# Nanobody mutations against acetyl/propionyl-CoA carboxylase

The target is a sequence from the alpha subunit of a bacterial acetyl/propionyl-CoA carboxylase.

Target: MEKEGNKMIGSVLSPMPGIITEIFVQVGDKVNTEDELMILEAMKMENPIVAPVPGTVLEIKVAVQEHVQSDQVLVVIK

Starting nanobody, numbered sequentially rather than by an antibody scheme: QVQLQESGGGLVQPGGSLRLSCAASGTIFFFHYMGWYRQAPGKERELVASIENPIFPLYAESVEGRFTISRDNVKNTLYLQMNSLKPEDTAMYYCRDDGGGSWGQGTQVTVSS

Folding the sequences together gives this model.
């Protein structure tokens, strides 16, 4: 993805502590805005983590059943 | 209008770390898009890191994985944590309010053995 003529890489962060219960994407997948990437279970609720922009999944930094913290990097999108 | 003041630059060895700070004052800080830019001698100023969506920071490919942008809305301060520094990171670093177009005065980062 590009901003101001430069190629940029984005990090999708966890908005809160929780557990990753499902991952719907793999490295190399092309995603669009609002595509579901994974499910974060937090505060007894399932919270979908969605792609904020179109791009390609460059890296998935978490696994199913992993405990995550607020602001932890979940997915890197290019 | 936002007034911006960078600090935290300096001389470090390759592989070292620095944390840049950008103190913001003036208008309401937490509604503005913020970014870090850098300019090396003889080169154009380039975007290094941007935080528009607080849970989706953006980074230039050359710094991804090494630099982390963050903000503290209580202190009205933008940060750039710079790890694993390389000589190629040598530049004047500027913070910018992308929403209002304001620039800071810059802080020099020099990475040299």
């Amino acid at each position: 993805m590009e901003k101001e003529g430069n190629k940029m890489i984005g990090s999708v962060l966890s908005p809160m502590p929780g557990i990753i219960t499902e991952i719907f994407v793999q490295v190399g997948d092309k995603v669009n805005t609002e595509d579901e990437l994974m499910i974060l279970e937090a505060m007894k609720m399932e919270n979908p983590i969605v792609a904020p922009v179109p791009g390609t999944v460059l890296e998935i930094k978490v696994a199913v059943q992993e405990h995550v913290q607020s602001d932890q990097v979940l997915v890197v999108i290019k | 209008q936002v007034q911006l003041q960078e600090s935290g630059g300096g001389l470090v060895q390759p592989g070292g770390s620095l944390r840049l700070s950008c103190a913001a004052s003036g208008t309401i800080f937490f509604f503005h898009y913020m970014g870090w830019y850098r300019q090396a001698p003889g080169k154009e100023r380039e975007l290094v890191a941007s935080i528009e969506n607080p849970i989706f920071p953006l980074y230039a490919e050359s710094v991804e994985g090494r630099f982390t942008i963050s903000r503290d809305n209580v202190k009205n301060t933008l940060y750039l944590q710079m790890n694993s520094l390389k000589p190629e990171d040598t530049a004047m670093y500027y913070c910018r309010d992308d929403g209002g177009g304001s620039w800071g005065q810059g802080t020099q980062v020099t990475v040299s053995s």

All structures and outcomes here are computed predictions, not measurements.

## P57L

The binder's Pro57, in CDR2, contacts target Ser11 and Leu13, with a backbone hydrogen bond to Ser11. Is P57L predicted to bind better or worse than the starting design?

Result: Better, and this design becomes the parent. Leu57 keeps the hydrogen bond and Leu13 contact. Elsewhere, binder Glu52 gains a salt bridge to target Lys3, while binder Arg96 loses one to Glu4. Removing proline's rigid ring may let the loop settle more comfortably.

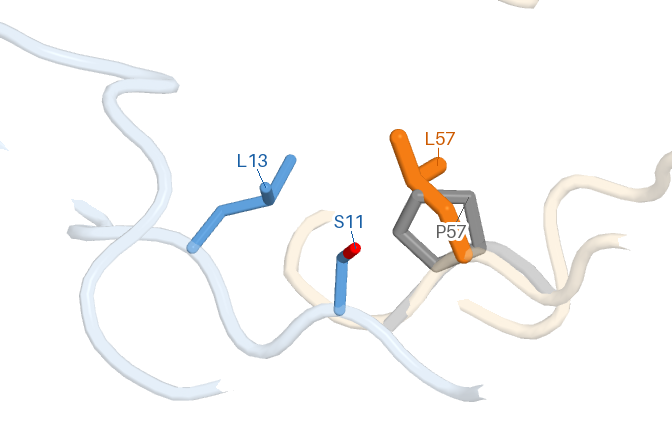
P57L beside target Ser11 and Leu13, with the old side chain gray, the new one orange and target residues blue. In every panel, a dashed line is a polar contact in that particular model; the description keeps to bonds found in a majority of the models.

## I55R + L57M + Y59F

Binder Ile55 rests against target Leu13 and Pro15, Leu57 touches Leu13, and Tyr59 hydrogen-bonds to Ile9 through the backbone. Would you expect these mutations to loosen the hold?

Result: Yes, the predicted hold loosens. The backbone bonds survive, but Arg55 no longer nestles against Leu13. A charge may suit this nonpolar patch poorly, though no mutation is tested alone.

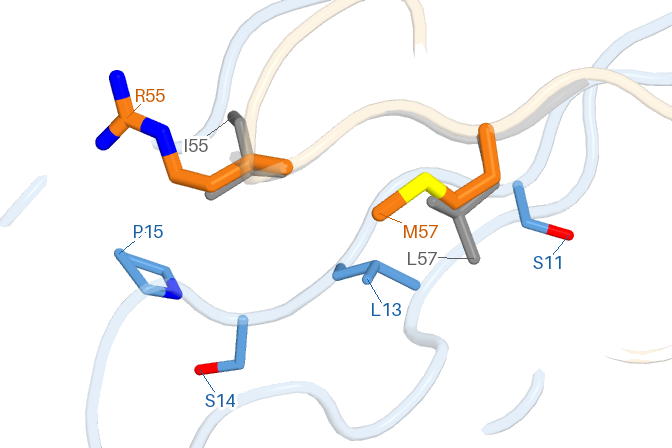
I55R and L57M with target Ser11, Leu13, Ser14 and Pro15.

## L58R

Binder Leu58 lies against target Met8. In which direction, if any, does L58R move predicted binding?

Result: Sharply downward. Arg58 still reaches Met8, but binder Glu52 loses its salt bridge to Lys3, and Phe56 its contact with Met1. A positive charge near the target's Lys3 probably unsettles the site.

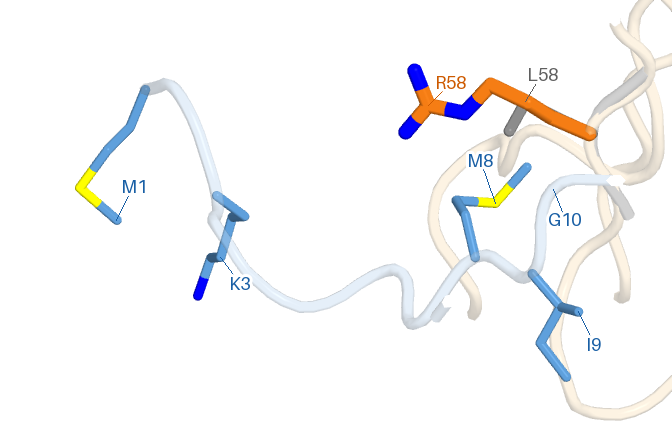
L58R with target Met1, Lys3, Met8, Ile9 and Gly10.

## F56S + Y59I

Binder Phe56 fits among target Met1, Gly10, Ser11, Val12, Pro52 and Val53, while Tyr59 bonds to Ile9's backbone. Is the target expected to be bound less tightly after these mutations?

Result: Yes, far less tightly in the prediction. Ile59 keeps the backbone bond, but Ser56 reaches only Pro52. Emptying a largely hydrophobic pocket is the likelier cause.

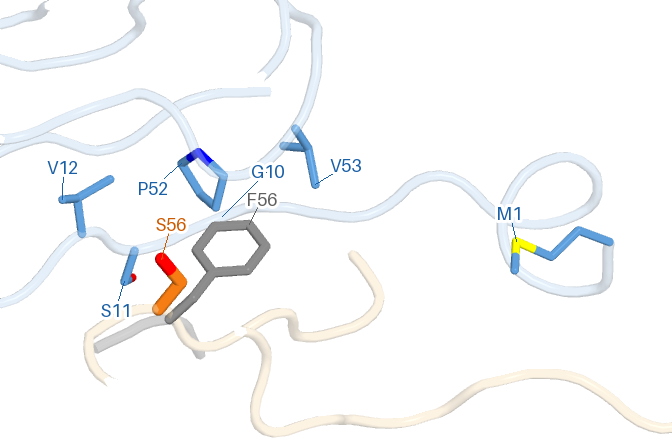
F56S with target Met1, Gly10, Ser11, Val12, Pro52 and Val53.

## I55V + F56I + L57E

Binder Ile55 and Leu57 both touch target Leu13, and Phe56 fills the pocket between Met1 and Pro52. Is this design predicted to be a worse binder than the parent?

Result: Yes, much worse. Val55 trades its packing with Leu13 and Pro15 for Pro52, Ile56 loses Met1, Ser11 and Val12, and Glu57 puts a charge beside Leu13. Each could contribute.

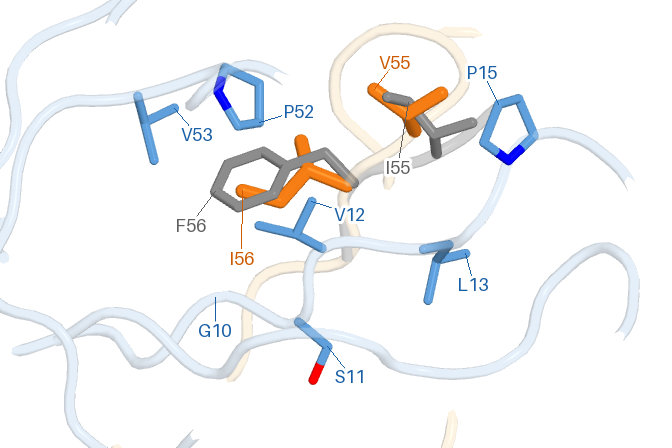
F56I and I55V with target Gly10, Ser11, Val12, Leu13, Pro15, Pro52 and Val53.

## L58W

The parent's Leu58 makes a nonpolar contact with target Met8. State whether L58W is favourable or unfavourable for predicted binding.

Result: Strongly unfavourable. Trp58 spreads across Met1, Lys3, Met8, Ile9, Gly10 and Val53, while binder Phe56 loses Met1. The large ring may crowd its neighbour, so wider contact need not mean better fit.

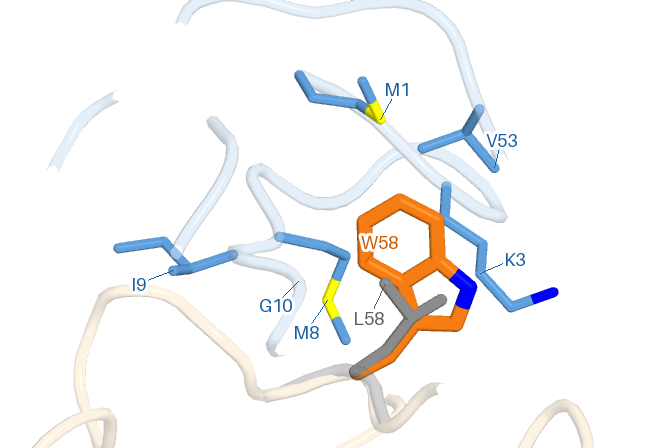
L58W with target Met1, Lys3, Met8, Ile9, Gly10 and Val53.

## P54G + I55G + D98F

Binder Pro54 grazes target Leu13 and Asp71, Ile55 leans on Leu13 and Pro15, and Asp98 in CDR3 has no stable contact. Should this design bind better or worse than the parent?

Result: Worse, by prediction. Gly54 makes no lasting contact, Gly55 keeps only the backbone bond to Leu13, and Phe98 brushes Glu4. Adjacent glycines probably cost both packing and loop rigidity.

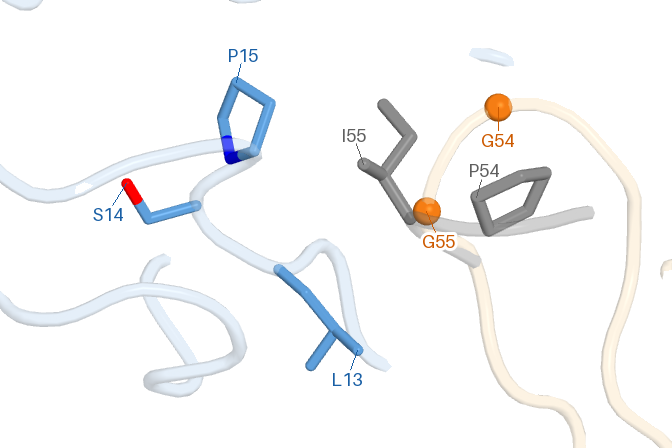
I55G and P54G with target Leu13, Ser14 and Pro15.

## I55F + Y59S

Binder Ile55 covers target Leu13 and Pro15, whereas Tyr59 engages Ile9 only through the backbone. Would you expect this pair to loosen the hold?

Result: No, the modelled hold tightens, and this design becomes the parent. Phe55 and Ser59 retain the same partners, so the contacts leave the gain unexplained. The ring may cover the patch better, but either mutation could be responsible.

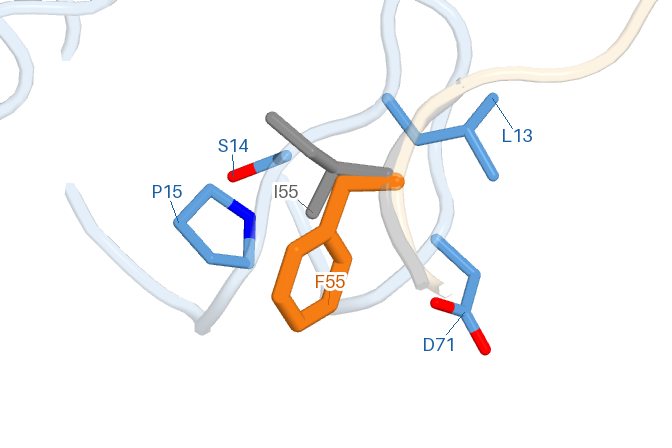
I55F with target Leu13, Ser14, Pro15 and Asp71.

## P54I + L58V

Binder Pro54 skims target Leu13 and Asp71, and Leu58 now touches Lys3 and Met8. Which way, if at all, does predicted binding move?

Result: Downward. Ile54 remains peripheral, Val58 swaps Lys3 for Met1, and binder Leu47 loses a backbone hydrogen bond to Asn6. Shorter, branched valine may fit less well, though losing proline could also matter.

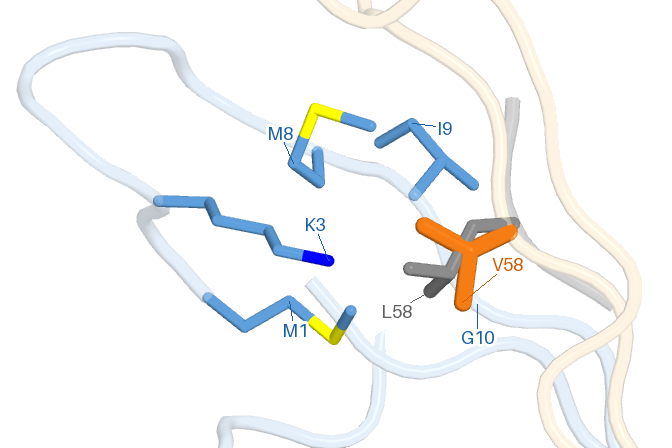
L58V with target Met1, Lys3, Met8, Ile9 and Gly10.

## E52Y + L57V

Binder Glu52 forms a salt bridge with target Lys3, and Leu57 sits against Leu13. Will the modelled grip be less tight after these mutations?

Result: Yes, the predicted grip is far weaker. Tyr52 contacts Val53 instead of Lys3, and Val57 keeps its backbone bond to Ser11 but falls short of Leu13. Both losses plausibly count.

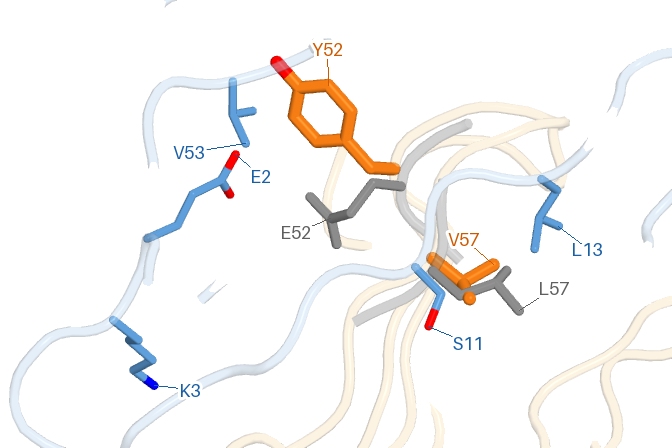
L57V and E52Y with target Glu2, Lys3, Ser11, Leu13 and Val53.

## F56Y

Binder Phe56 occupies the pocket lined by target Met1, Val12, Pro52 and Val53. Does adding a hydroxyl make a worse predicted binder?

Result: Yes, it does. Tyr56 keeps most pocket contacts but loses Met1, and hydrogen bonds from binder Tyr37 to Glu4 and Leu47 to Asn6 disappear. The pocket seems to accommodate the polar tip poorly.

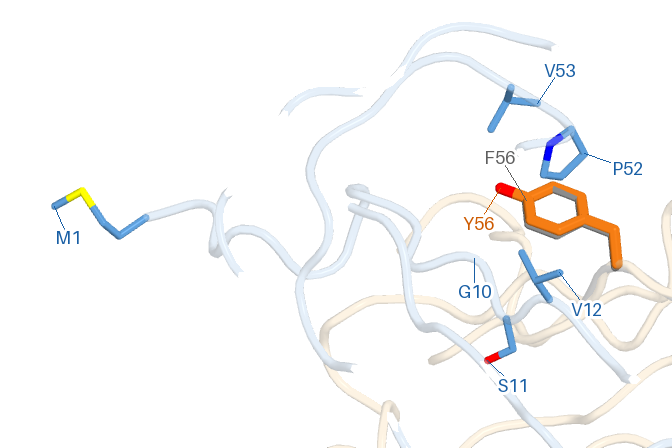
F56Y with target Met1, Gly10, Ser11, Val12, Pro52 and Val53.

## S50F + F56G

Binder Ser50 only just reaches target Lys3, while Phe56 fills the pocket by Val12 and Pro52. Is this pair expected to be favourable or unfavourable for binding?

Result: Very unfavourable in the model. Phe50 lies against Lys3, but Gly56 merely grazes Ser11 and Pro52. A ring added elsewhere apparently cannot compensate for the vacant pocket.

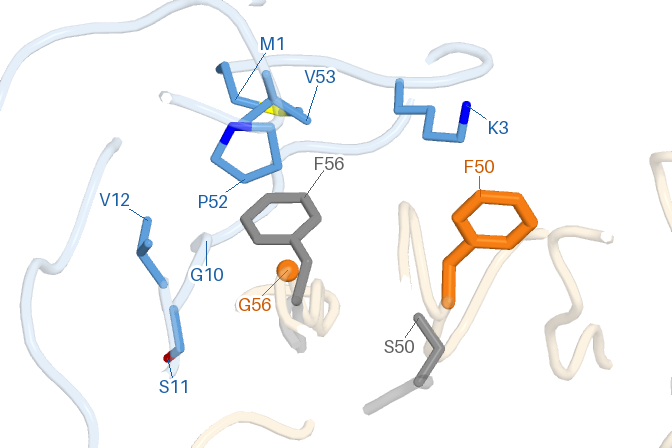
F56G and S50F with target Met1, Lys3, Gly10, Ser11, Val12, Pro52 and Val53.

## S50F + E52A + F56Y

Binder Ser50 brushes target Lys3, Glu52 pairs with that lysine's charge, and Phe56 sits in its pocket. Is predicted binding better or worse with all these changed?

Result: Far worse. Phe50 contacts Lys3, Ala52 loses the salt bridge, and Tyr56 again misses Met1. The drop exceeds that of F56Y alone, suggesting an added cost at position 50, 52 or both.

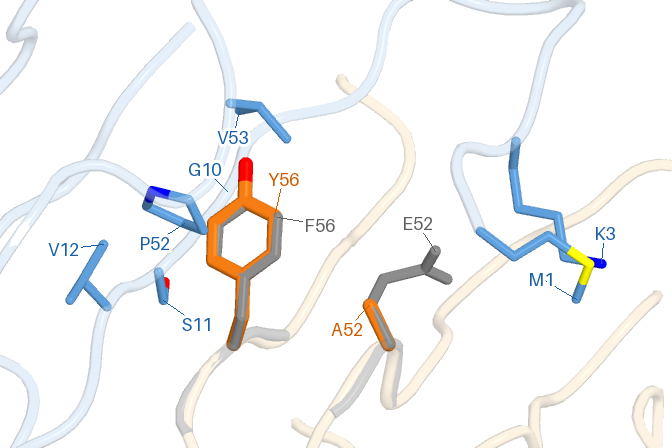
F56Y and E52A with target Met1, Lys3, Gly10, Ser11, Val12, Pro52 and Val53.

## E52M

Binder Glu52 lies along target Lys3 and forms a salt bridge with it. Would you expect methionine to loosen the hold?

Result: Yes, the computed hold weakens. Met52 finds no stable partner on the target. Methionine has similar length but no charge, so this lone mutation points to the salt bridge's value.

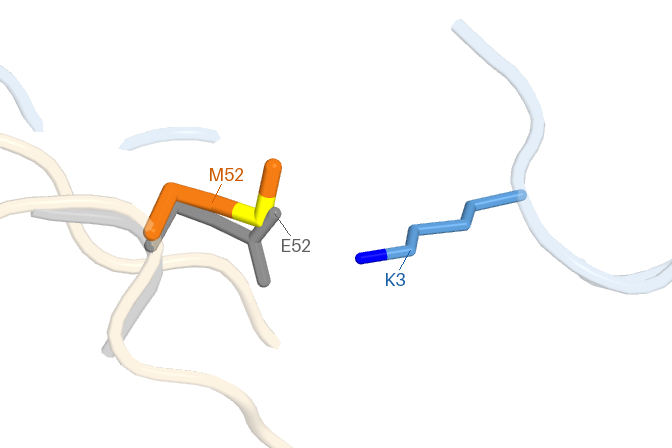
E52M with target Lys3.

## F56L + L58R + S59G

Binder Phe56 fills the pocket, Leu58 touches target Lys3 and Met8, and Ser59 bonds to Ile9's backbone. Indicate the direction of any change in predicted binding.

Result: Steeply downward. Gly59 keeps its bond, but Leu56 loses Met1, Ser11 and Val12, and Arg58 retains only Met8. A new salt bridge from binder Arg71 to target Asp71 evidently cannot offset the smaller pocket residue and the added charge.

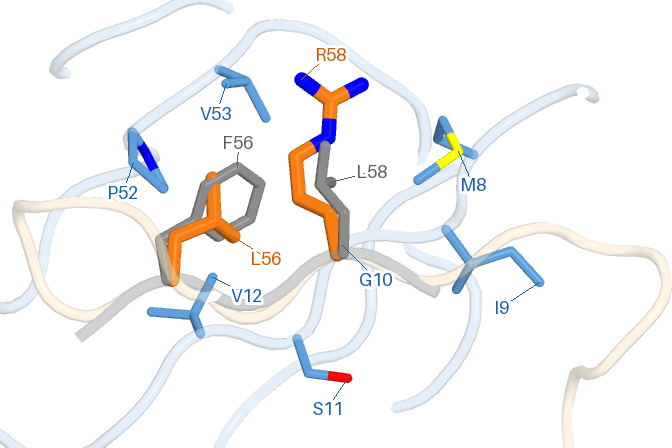
F56L and L58R with target Met8, Ile9, Gly10, Ser11, Val12, Pro52 and Val53.

## F56Y + L57R

Binder Phe56 reaches from target Met1 to Val53, and Leu57 rests on Leu13. Is the target predicted to be held less tightly after this pair?

Result: Yes, much less tightly. Tyr56 loses Met1, while Arg57 keeps the Ser11 bond and Leu13 contact. Since F56Y alone costs less, arginine probably adds a penalty, perhaps by bringing charge to a nonpolar surface.

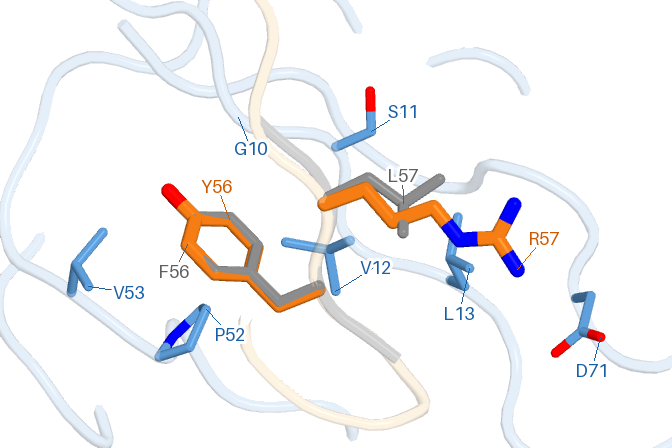
F56Y and L57R with target Gly10, Ser11, Val12, Leu13, Pro52, Val53 and Asp71.

## F55Q + S59M + D98F

Binder Phe55 covers target Leu13 and Pro15, Ser59 bonds to Ile9's backbone, and Asp98 has no lasting partner. Is this design expected to be a worse binder than the parent?

Result: No, it is predicted to bind better and becomes the parent. Gln55 and Met59 preserve the earlier contacts, so position 55 need not be aromatic. Phe98 grazes Glu4, and binder Ala60 gains contact with Met8. Removing an acid near Glu4 may help, but no mutation can be credited alone.

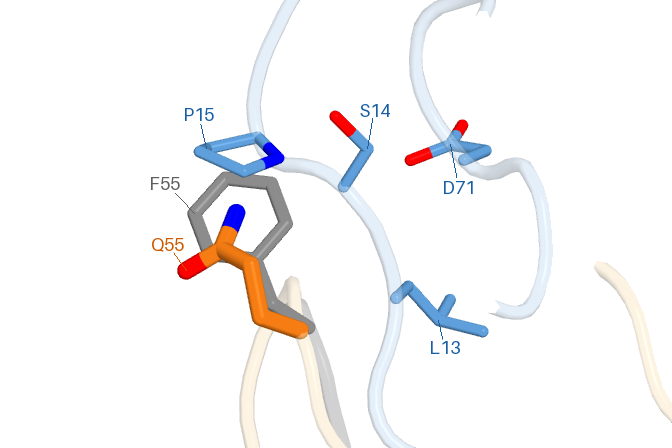
F55Q with target Leu13, Ser14, Pro15 and Asp71.

## F98Y

Binder Phe98 makes glancing contact with target Glu4. State whether F98Y is favourable or unfavourable for predicted binding.

Result: Neither; it looks neutral, and the parent keeps Phe98. Tyr98 brushes Lys3 and Glu4, and binder Leu58 picks up Met1. The interface's edge probably leaves room for a hydroxyl without rewarding it.

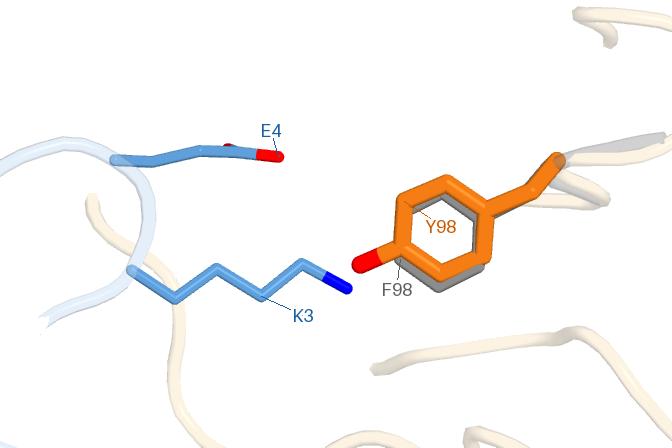
F98Y with target Lys3 and Glu4.

## L58D

The parent's Leu58 nestles against target Met8. Is the aspartate version predicted to bind better or worse?

Result: Far worse. Asp58 still touches Met8 and forms a salt bridge with Lys3, but binder Glu52 loses its own. The acid seems only to take over an existing pairing while putting charge on a hydrophobic surface.

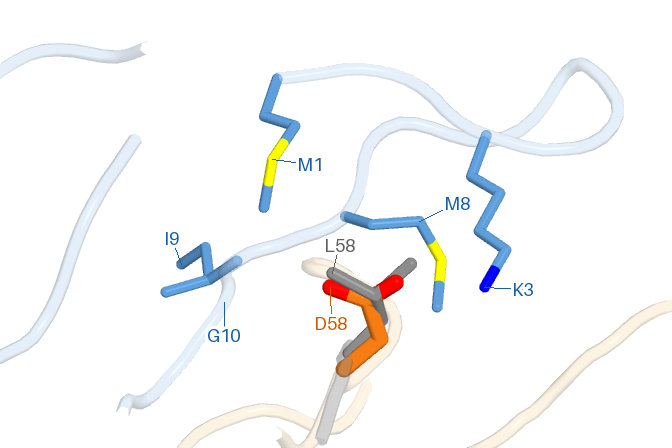
L58D with target Met1, Lys3, Met8, Ile9 and Gly10.

## The overall best design

The best design carries I55Q + P57L + Y59M + D98F relative to the start. Its modelled interface is confident, and it is predicted to bind far better than the starting nanobody.

Final sequence: QVQLQESGGGLVQPGGSLRLSCAASGTIFFFHYMGWYRQAPGKERELVASIENPQFLLMAESVEGRFTISRDNVKNTLYLQMNSLKPEDTAMYYCRDFGGGSWGQGTQVTVSS

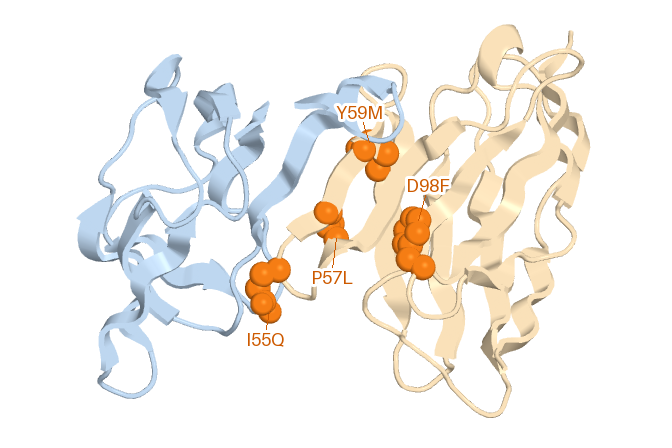
The final complex, with the target pale blue, the binder pale orange and side chains that differ from the start as orange spheres.

## What this target wants

The predictions favor a CDR2 running along the target's strand, with backbone hydrogen bonds from binder positions 55, 57 and 59 to Leu13, Ser11 and Ile9. Framework residues extend the interface: Tyr37 meets target Glu4, Leu47 meets Lys3 and Met8, and Glu61 meets Lys7 and Lys78.

The preferred side chains are phenylalanine at 56 for the hydrophobic pocket, leucine at 57 beside Leu13, leucine at 58 against Met8, and glutamate at 52 to pair with Lys3. Position 55 suits an uncharged residue that reaches both Leu13 and Pro15, such as glutamine or phenylalanine. Position 59 appears tolerant because it binds through its backbone, and 98 accepts phenylalanine or tyrosine.

The predictions argue against shrinking Phe56 or giving it a hydroxyl, removing the acid at 52, adding charge at 57 or 58, and placing a bulky ring at 58.